Designing a minibinder for a Bacillales RNA-binding protein

The target is an RNA-binding protein from Bacillales.

Target sequence: MTVSTSLFWQSYIRENNMPEIAVPEAWQFGDGTKAMGDELSALVVAGRKTATCSAYELYALEGERLPVVGQFDIVLNGDDEPVAIIETTKVEVKKMSDVTPEFSYAEGEGDLTHGYWYRVHEQFFTILLHHYNRPFSADILLICQYFKVVKIA

Starting minibinder: GVDILDALEPAIRILREKYGDEEVERLAREFEASKDNRRELNELAREIMAKYRDDREVMRELLKVVRRP

Predicted starting complex, target first:
Amino acid sequence: MTVSTSLFWQSYIRENNMPEIAVPEAWQFGDGTKAMGDELSALVVAGRKTATCSAYELYALEGERLPVVGQFDIVLNGDDEPVAIIETTKVEVKKMSDVTPEFSYAEGEGDLTHGYWYRVHEQFFTILLHHYNRPFSADILLICQYFKVVKIA
Amino acid sequence: GVDILDALEPAIRILREKYGDEEVERLAREFEASKDNRRELNELAREIMAKYRDDREVMRELLKVVRRP
């Protein structure tokens, strides 16, 4: 956690007269590249990206807690700088094959179609799961989160 | 989510155990010098991913920061 990330959170707390609660986790969207981290965080700031997904299996493998409605997260750009605070509004666990066009649209990527979303995510999850010695299939479970932006840097 | 520092530390340890050469020691020195600079840490992680793309153990640690495409 950087000083700038902590100050960004403290500013939000102060502005909203919230009790002092722990700084949320801060992370980047994307595939680890600067370009994708910058692109996806910009979509969040613009209000176009309001959902995200992750592979359910990896939470179990790493012993991590699932996201919950009401949690905050800090969105970082590709240079690891805080750009937004988001609040999770809905969480669903679904097969990748069961992801809807409405969710794909909310992810905000590319041409906003389910076809684009599926192609990009199949490619991403194939590579990611390969490093965990796990195969991709349309039956993998995704954690689908919807969120709203509560502060922009 | 996994912080970039928490991903790089074990990745560097694995590189030292498996390769242990002067290039790995250079990367380790860069890590220690960059701990207070997030841009430099991200650049270092990207350099390691490019150089060790075929090493599943190293890549698994670095990809822990990449969960939400």

All structures and binding outcomes here are computed predictions, with no measurements behind them.

The first variant, R38N + V65F, is predicted to have much lower affinity than the starting design, our template. Binder R38, on helix 3, lies against target T2 and forms a salt bridge with target D80, while binder V65 only grazes target Q28. The variant has no reliable docked structure, so either the lost charge or the added bulk could be responsible.

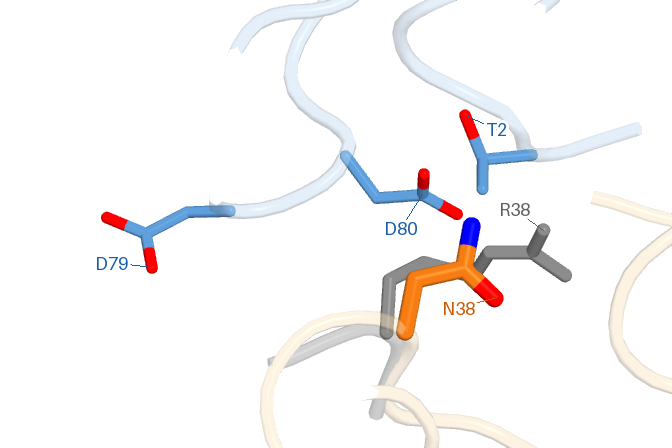
R38N is overlaid on the template's pose near target T2, D79 and D80, with the old side chain gray, the new one orange and target residues blue. In every panel, a dashed line is a polar contact in that particular model; the text counts only contacts that most of the models share.

The D3K + R39K variant's predicted affinity drops sharply. D3K reverses a charge next to target M1, and R39K alters the binder's salt-bridge partner for target D79. Lysine keeps that positive charge, so these contacts do not readily explain why the model can no longer place the binder.

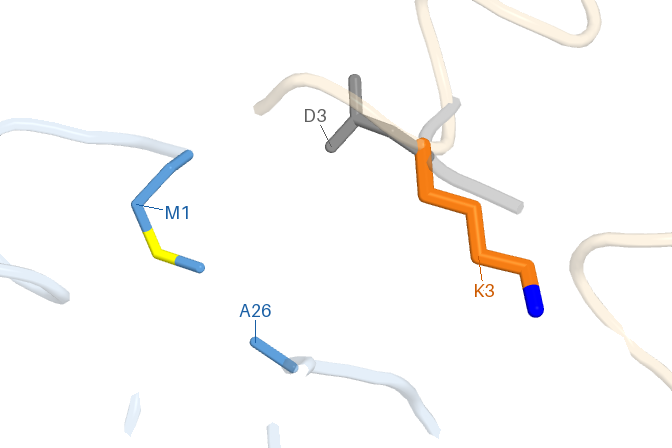
D3K is overlaid on the template's pose beside target M1 and A26.

With R53N + R68V, computed binding comes out far weaker, with no settled docking. Binder R53 only brushes target H131, but R68, in the binder's C-terminal tail, rests on target W27, F29 and T52 and hydrogen-bonds to target Y59 and G30. Valine could keep the backbone bond to G30 but hardly span the rest, making it the likelier cause.

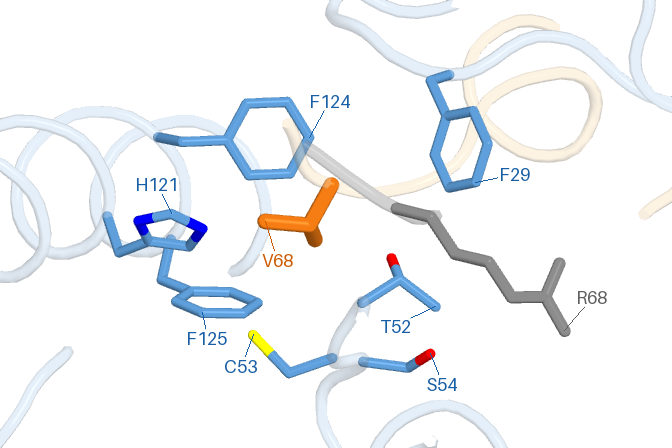
R68V is shown with target F29, T52, H121 and F124.

R46Q + M59H is flagged by the prediction as much looser than the template, its position uncertain. Binder R46 hydrogen-bonds to the backbone of target G32 and G78, and binder M59, on helix 4, leans on target H131. Glutamine may be too short to bridge those backbone groups, and histidine is a stiff, polar replacement for methionine.

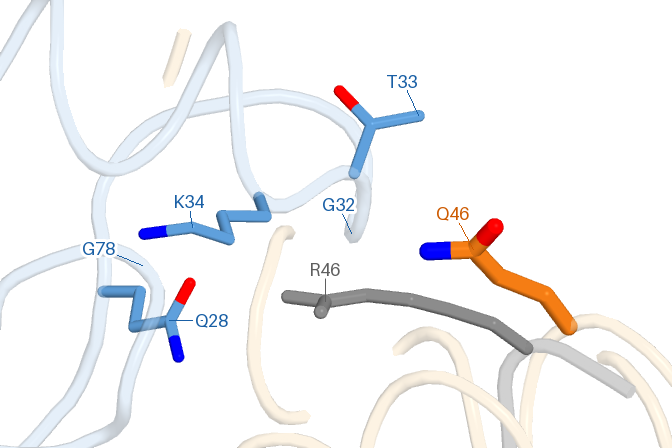
R46Q is shown with target Q28, G32, K34 and G78.

The R38H + V66H + R67N variant is modelled to bind far less tightly, without a dependable pose. In the template, binder R38 and R67 pair with target D80 and E64, and binder V66 sits against target D31 and F124. Giving up two salt bridges to this acidic target may be costly.

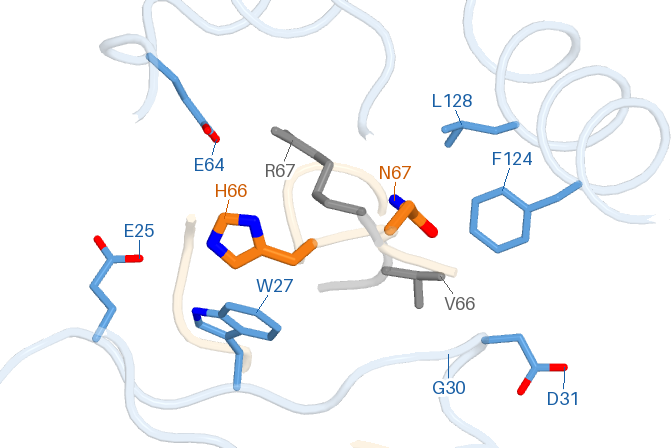
R67N and V66H are shown with target D31, E64, F124 and L128.

R46E + R56S + L63V + P69T is predicted to be a strongly affinity-reducing change. It replaces the binder arginines that hydrogen-bond to target G32, G78, H130 and N133, and shortens the leucine lying on target L128 and H131. It also removes the terminal proline from the rings of target H121, F124 and F125. No clear complex emerges, and the effects cannot be separated.

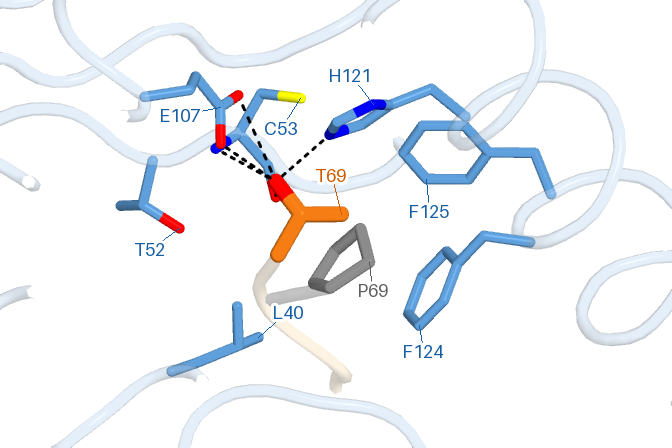
P69T is shown with target T52, H121, F124 and F125.

For R38P + R56M + V66L + P69R, expected affinity falls steeply and the docking is unresolved. The binder loses the arginines facing target D80 and N133, and proline may distort helix 3. Those changes could mask whatever the two tail substitutions do around target F124.

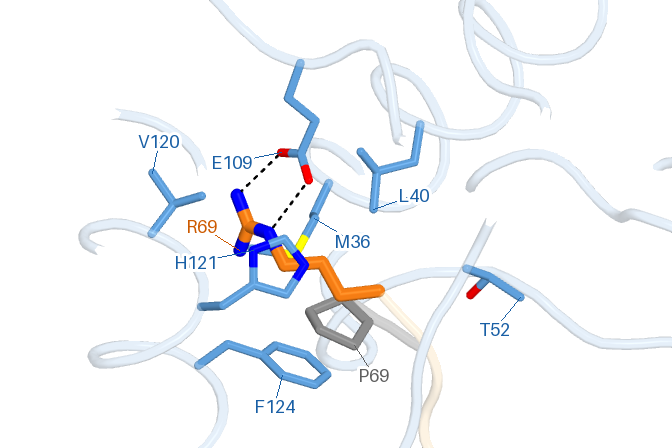
P69R is shown with target M36, E109, H121 and F124.

With R39N + K64N + V66Q, predicted binding is much weaker than the template's. Neutral asparagines cannot keep the salt bridges to target D79 and E62, and glutamine puts a polar group where valine met target D31 and F124. With no trustworthy pose to inspect, any of these remains a possible cause.

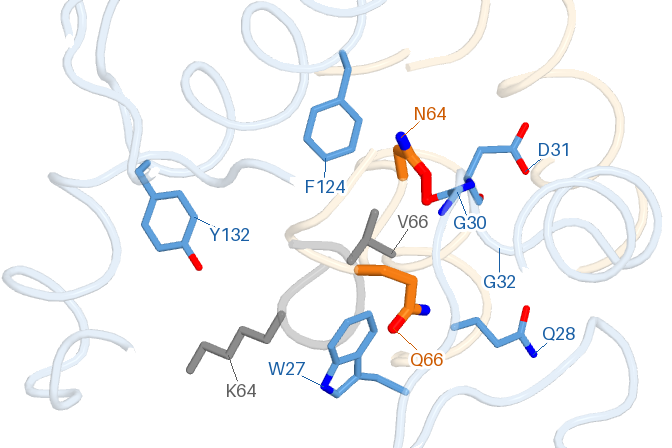
V66Q and K64N are shown with target D31, G32, F124 and Y132.

The prediction marks N42Y + L63S + V66F + P69R as tighter than the template. Binder Y42 trades a hydrogen bond to target Q28 for packing against it, while still touching target D80. Binder S63 swaps hydrophobic contact for a hydrogen bond to target H131, and binder F66 lies over target D31 and G32, where glycine leaves room for a flat ring.

The contacts change most at binder R69. It runs along target M36, V120, H121 and F124 and forms a salt bridge with target E109, while its backbone hydrogen-bonds to target K49, T52 and C53. A long chain with a positive tip seems well suited here, although P69R also appeared in an earlier losing variant and cannot take sole credit. All four substitutions enter the template.

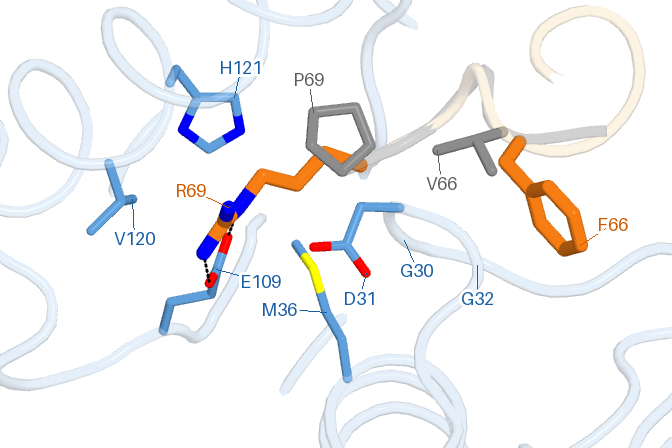
P69R and V66F are shown with target D31, G32, M36, E109 and H121.

The R38N + R46D + F66Y variant is predicted to bind less tightly than this new template. Binder Y66 keeps the contacts with target D31 and G32 and adds target Q28. However, binder N38 loses the salt bridge to target D80, and binder D46 gives up its hydrogen bonds to the target backbone while bringing a negative charge near that same aspartate. Electrostatics plausibly explains the decline, and the template stays.

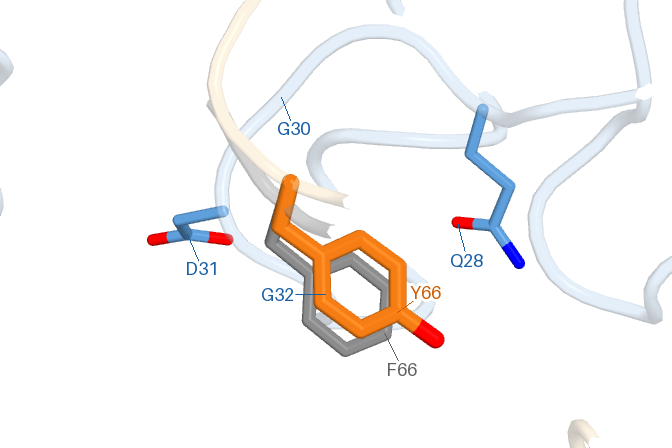
F66Y is shown with target Q28, G30, D31 and G32.

Y42R + M49K + R56I + R69K greatly reduces computed affinity and leaves the binder's placement in doubt. Charges replace binder Y42, against target Q28 and D80, and binder M49, against target G32. Isoleucine cannot keep the side-chain hydrogen bonds to target H130 and N133, and lysine may reach target E109 less well than arginine. Adding positive charge is evidently not enough.

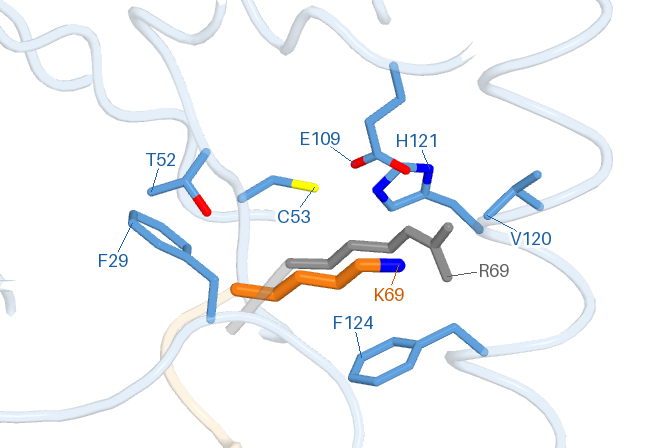
R69K is shown with target T52, E109, H121 and F124.

The D6E + L41A + R67H variant's predicted affinity increases. Binder positions 6 and 41 make no lasting target contact before or after. Binder H67 gives up the salt bridge to target E64, stays on target Y59 and gains target L128. This suggests that a ring suits the site better than a charge, though the other substitutions could act through the fold. This variant becomes the template.

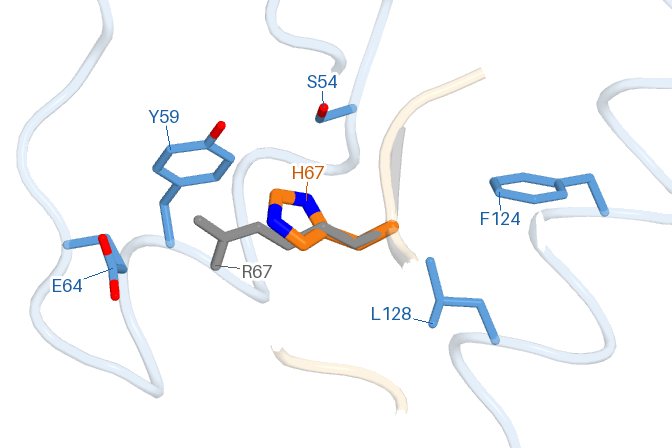
R67H is shown with target S54, Y59, E64 and L128.

With R38Y + F66Q, modelled binding comes out far weaker, and no convincing complex forms. Binder R38, which touches target T2 in this template, loses its charge, and the binder ring over target D31 and G32 becomes a flexible amide. Both losses could matter.

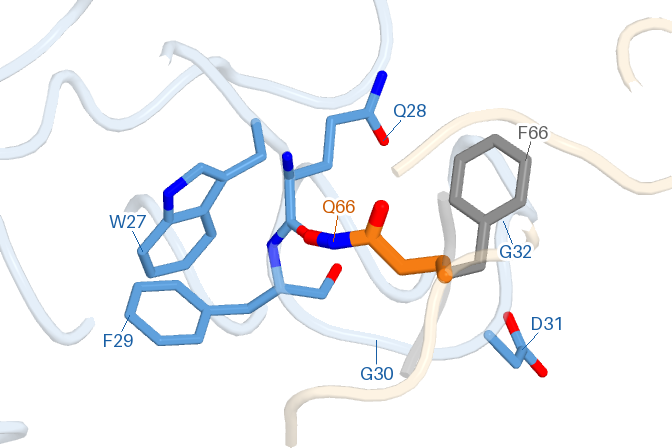
F66Q is shown with target Q28, G30, D31 and G32.

D3S + H67Y is flagged as a tighter binder in the prediction. Neither residue at binder position 3 holds a steady target contact. Binder Y67 keeps target Y59 and L128 and also reaches target S54, so the larger ring probably fills the site more fully, though it is not tested alone. Both substitutions are carried forward.

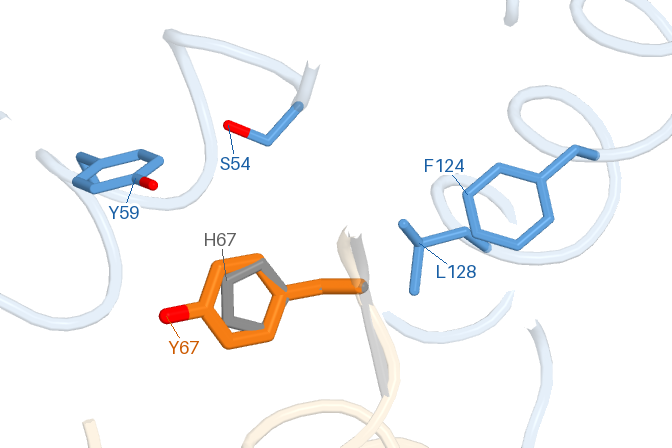
H67Y is shown with target S54, Y59, F124 and L128.

The complex with R38Y + R39A + Y42N + R46Y is expected to hold far less tightly, and its geometry is uncertain. Binder R39 is only marginally involved by now. But binder R38 pairs with target D80, binder Y42 covers target Q28 and D80, and binder R46 hydrogen-bonds to target Q28, G32 and G78. Stripping three arginines from helix 3 probably spoils its match to this acidic patch.

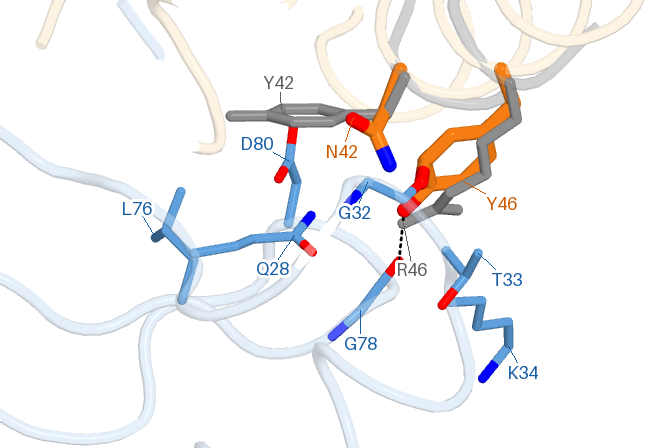
R46Y and Y42N are shown with target Q28, G32, G78 and D80.

R39T + R46P + F66H is a strongly affinity-reducing change in the model. Binder T39 makes no stable contact, and binder P46 loses arginine's hydrogen bonds and may kink the helix. The whole binder shifts, and its residue 66 leaves target D31 and G32 to hydrogen-bond with target Y59 and E62. New backbone bonds from binder S3 and I4 to target A26 and Q28 apparently do not compensate.

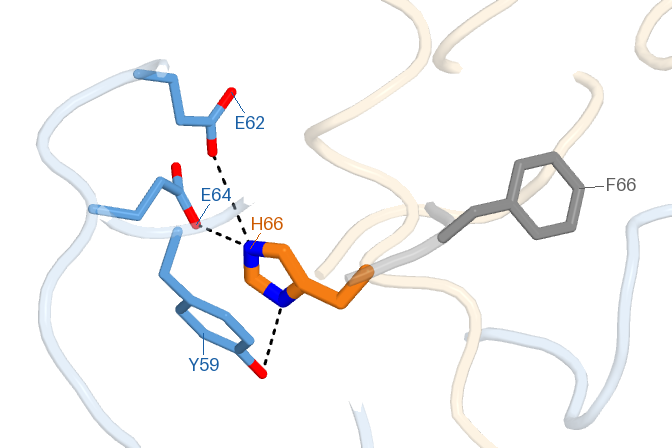
F66H is shown near target Y59, E62 and E64, with the old binder overlaid on the new pose.

The E6D + Y67R + R69L variant's computed affinity decreases greatly. Binder position 6 stays out of the interface. Binder R67 regains the salt bridge to target E64 but loses the ring's packing on target S54, Y59 and L128. Binder L69 still touches target H121 and F124, yet loses the salt bridge to target E109 and the backbone bond to target C53. The result fits a preference for a ring at 67 and arginine at 69.

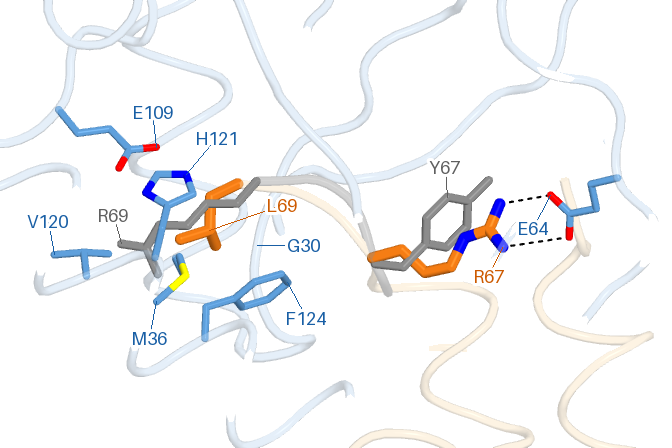
R69L and Y67R are shown with target M36, E64, E109, H121 and F124.

With F66S + R69M, predicted binding is far weaker, and the model settles on no pose. Serine is too small to cover target D31 and G32 as phenylalanine does. Methionine offers much of arginine's length but no charge for target E109. Either could account for the drop.

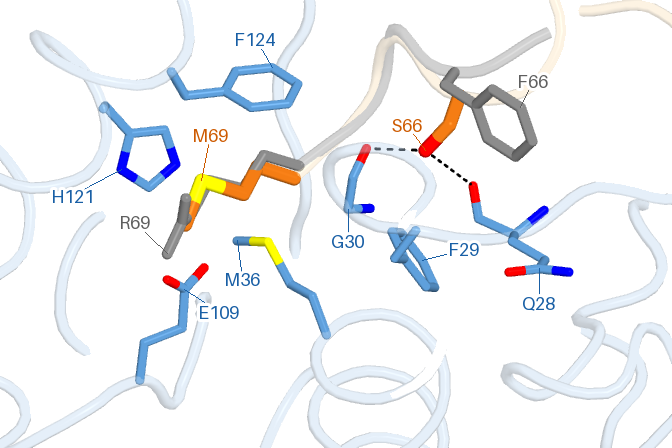
R69M and F66S are shown with target G30, M36, E109, H121 and F124.

The best design overall is the last template, which carries D3S + D6E + L41A + N42Y + L63S + V66F + R67Y + P69R and is predicted to bind far better than the start, with a confidently modelled interface.

Final sequence: GVSILEALEPAIRILREKYGDEEVERLAREFEASKDNRREAYELAREIMAKYRDDREVMRELSKVFYRR

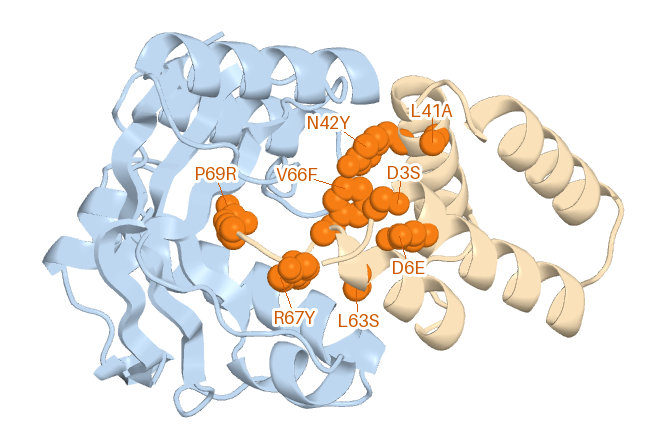
The final complex is shown with the target pale blue, the binder pale orange and side chains that differ from the start as orange spheres.

The predictions favor a binder whose tail makes extensive contact with the target. That means phenylalanine at 66 over target D31 and G32, tyrosine at 67 against target S54, Y59 and L128, and arginine at 68 beside target W27. At 69 they favor an arginine that lies along target H121 and F124 and reaches target E109. Because substitutions always came in groups, each preference is an inference.

On binder helix 3, they favor arginine at 38 for target D80, tyrosine at 42 against target Q28, and arginine at 46 for the backbone of target G32 and G78. On helix 4, the favored binder uses R56, M59 and a small, polar S63 along target H130 to N133, while its R60 and K64 pair with target E62. The predictions argue against acidic residues at binder position 46, prolines in helix 3, removing that helix's interface arginines, small or flexible polar residues at 66, and an uncharged side chain at 69.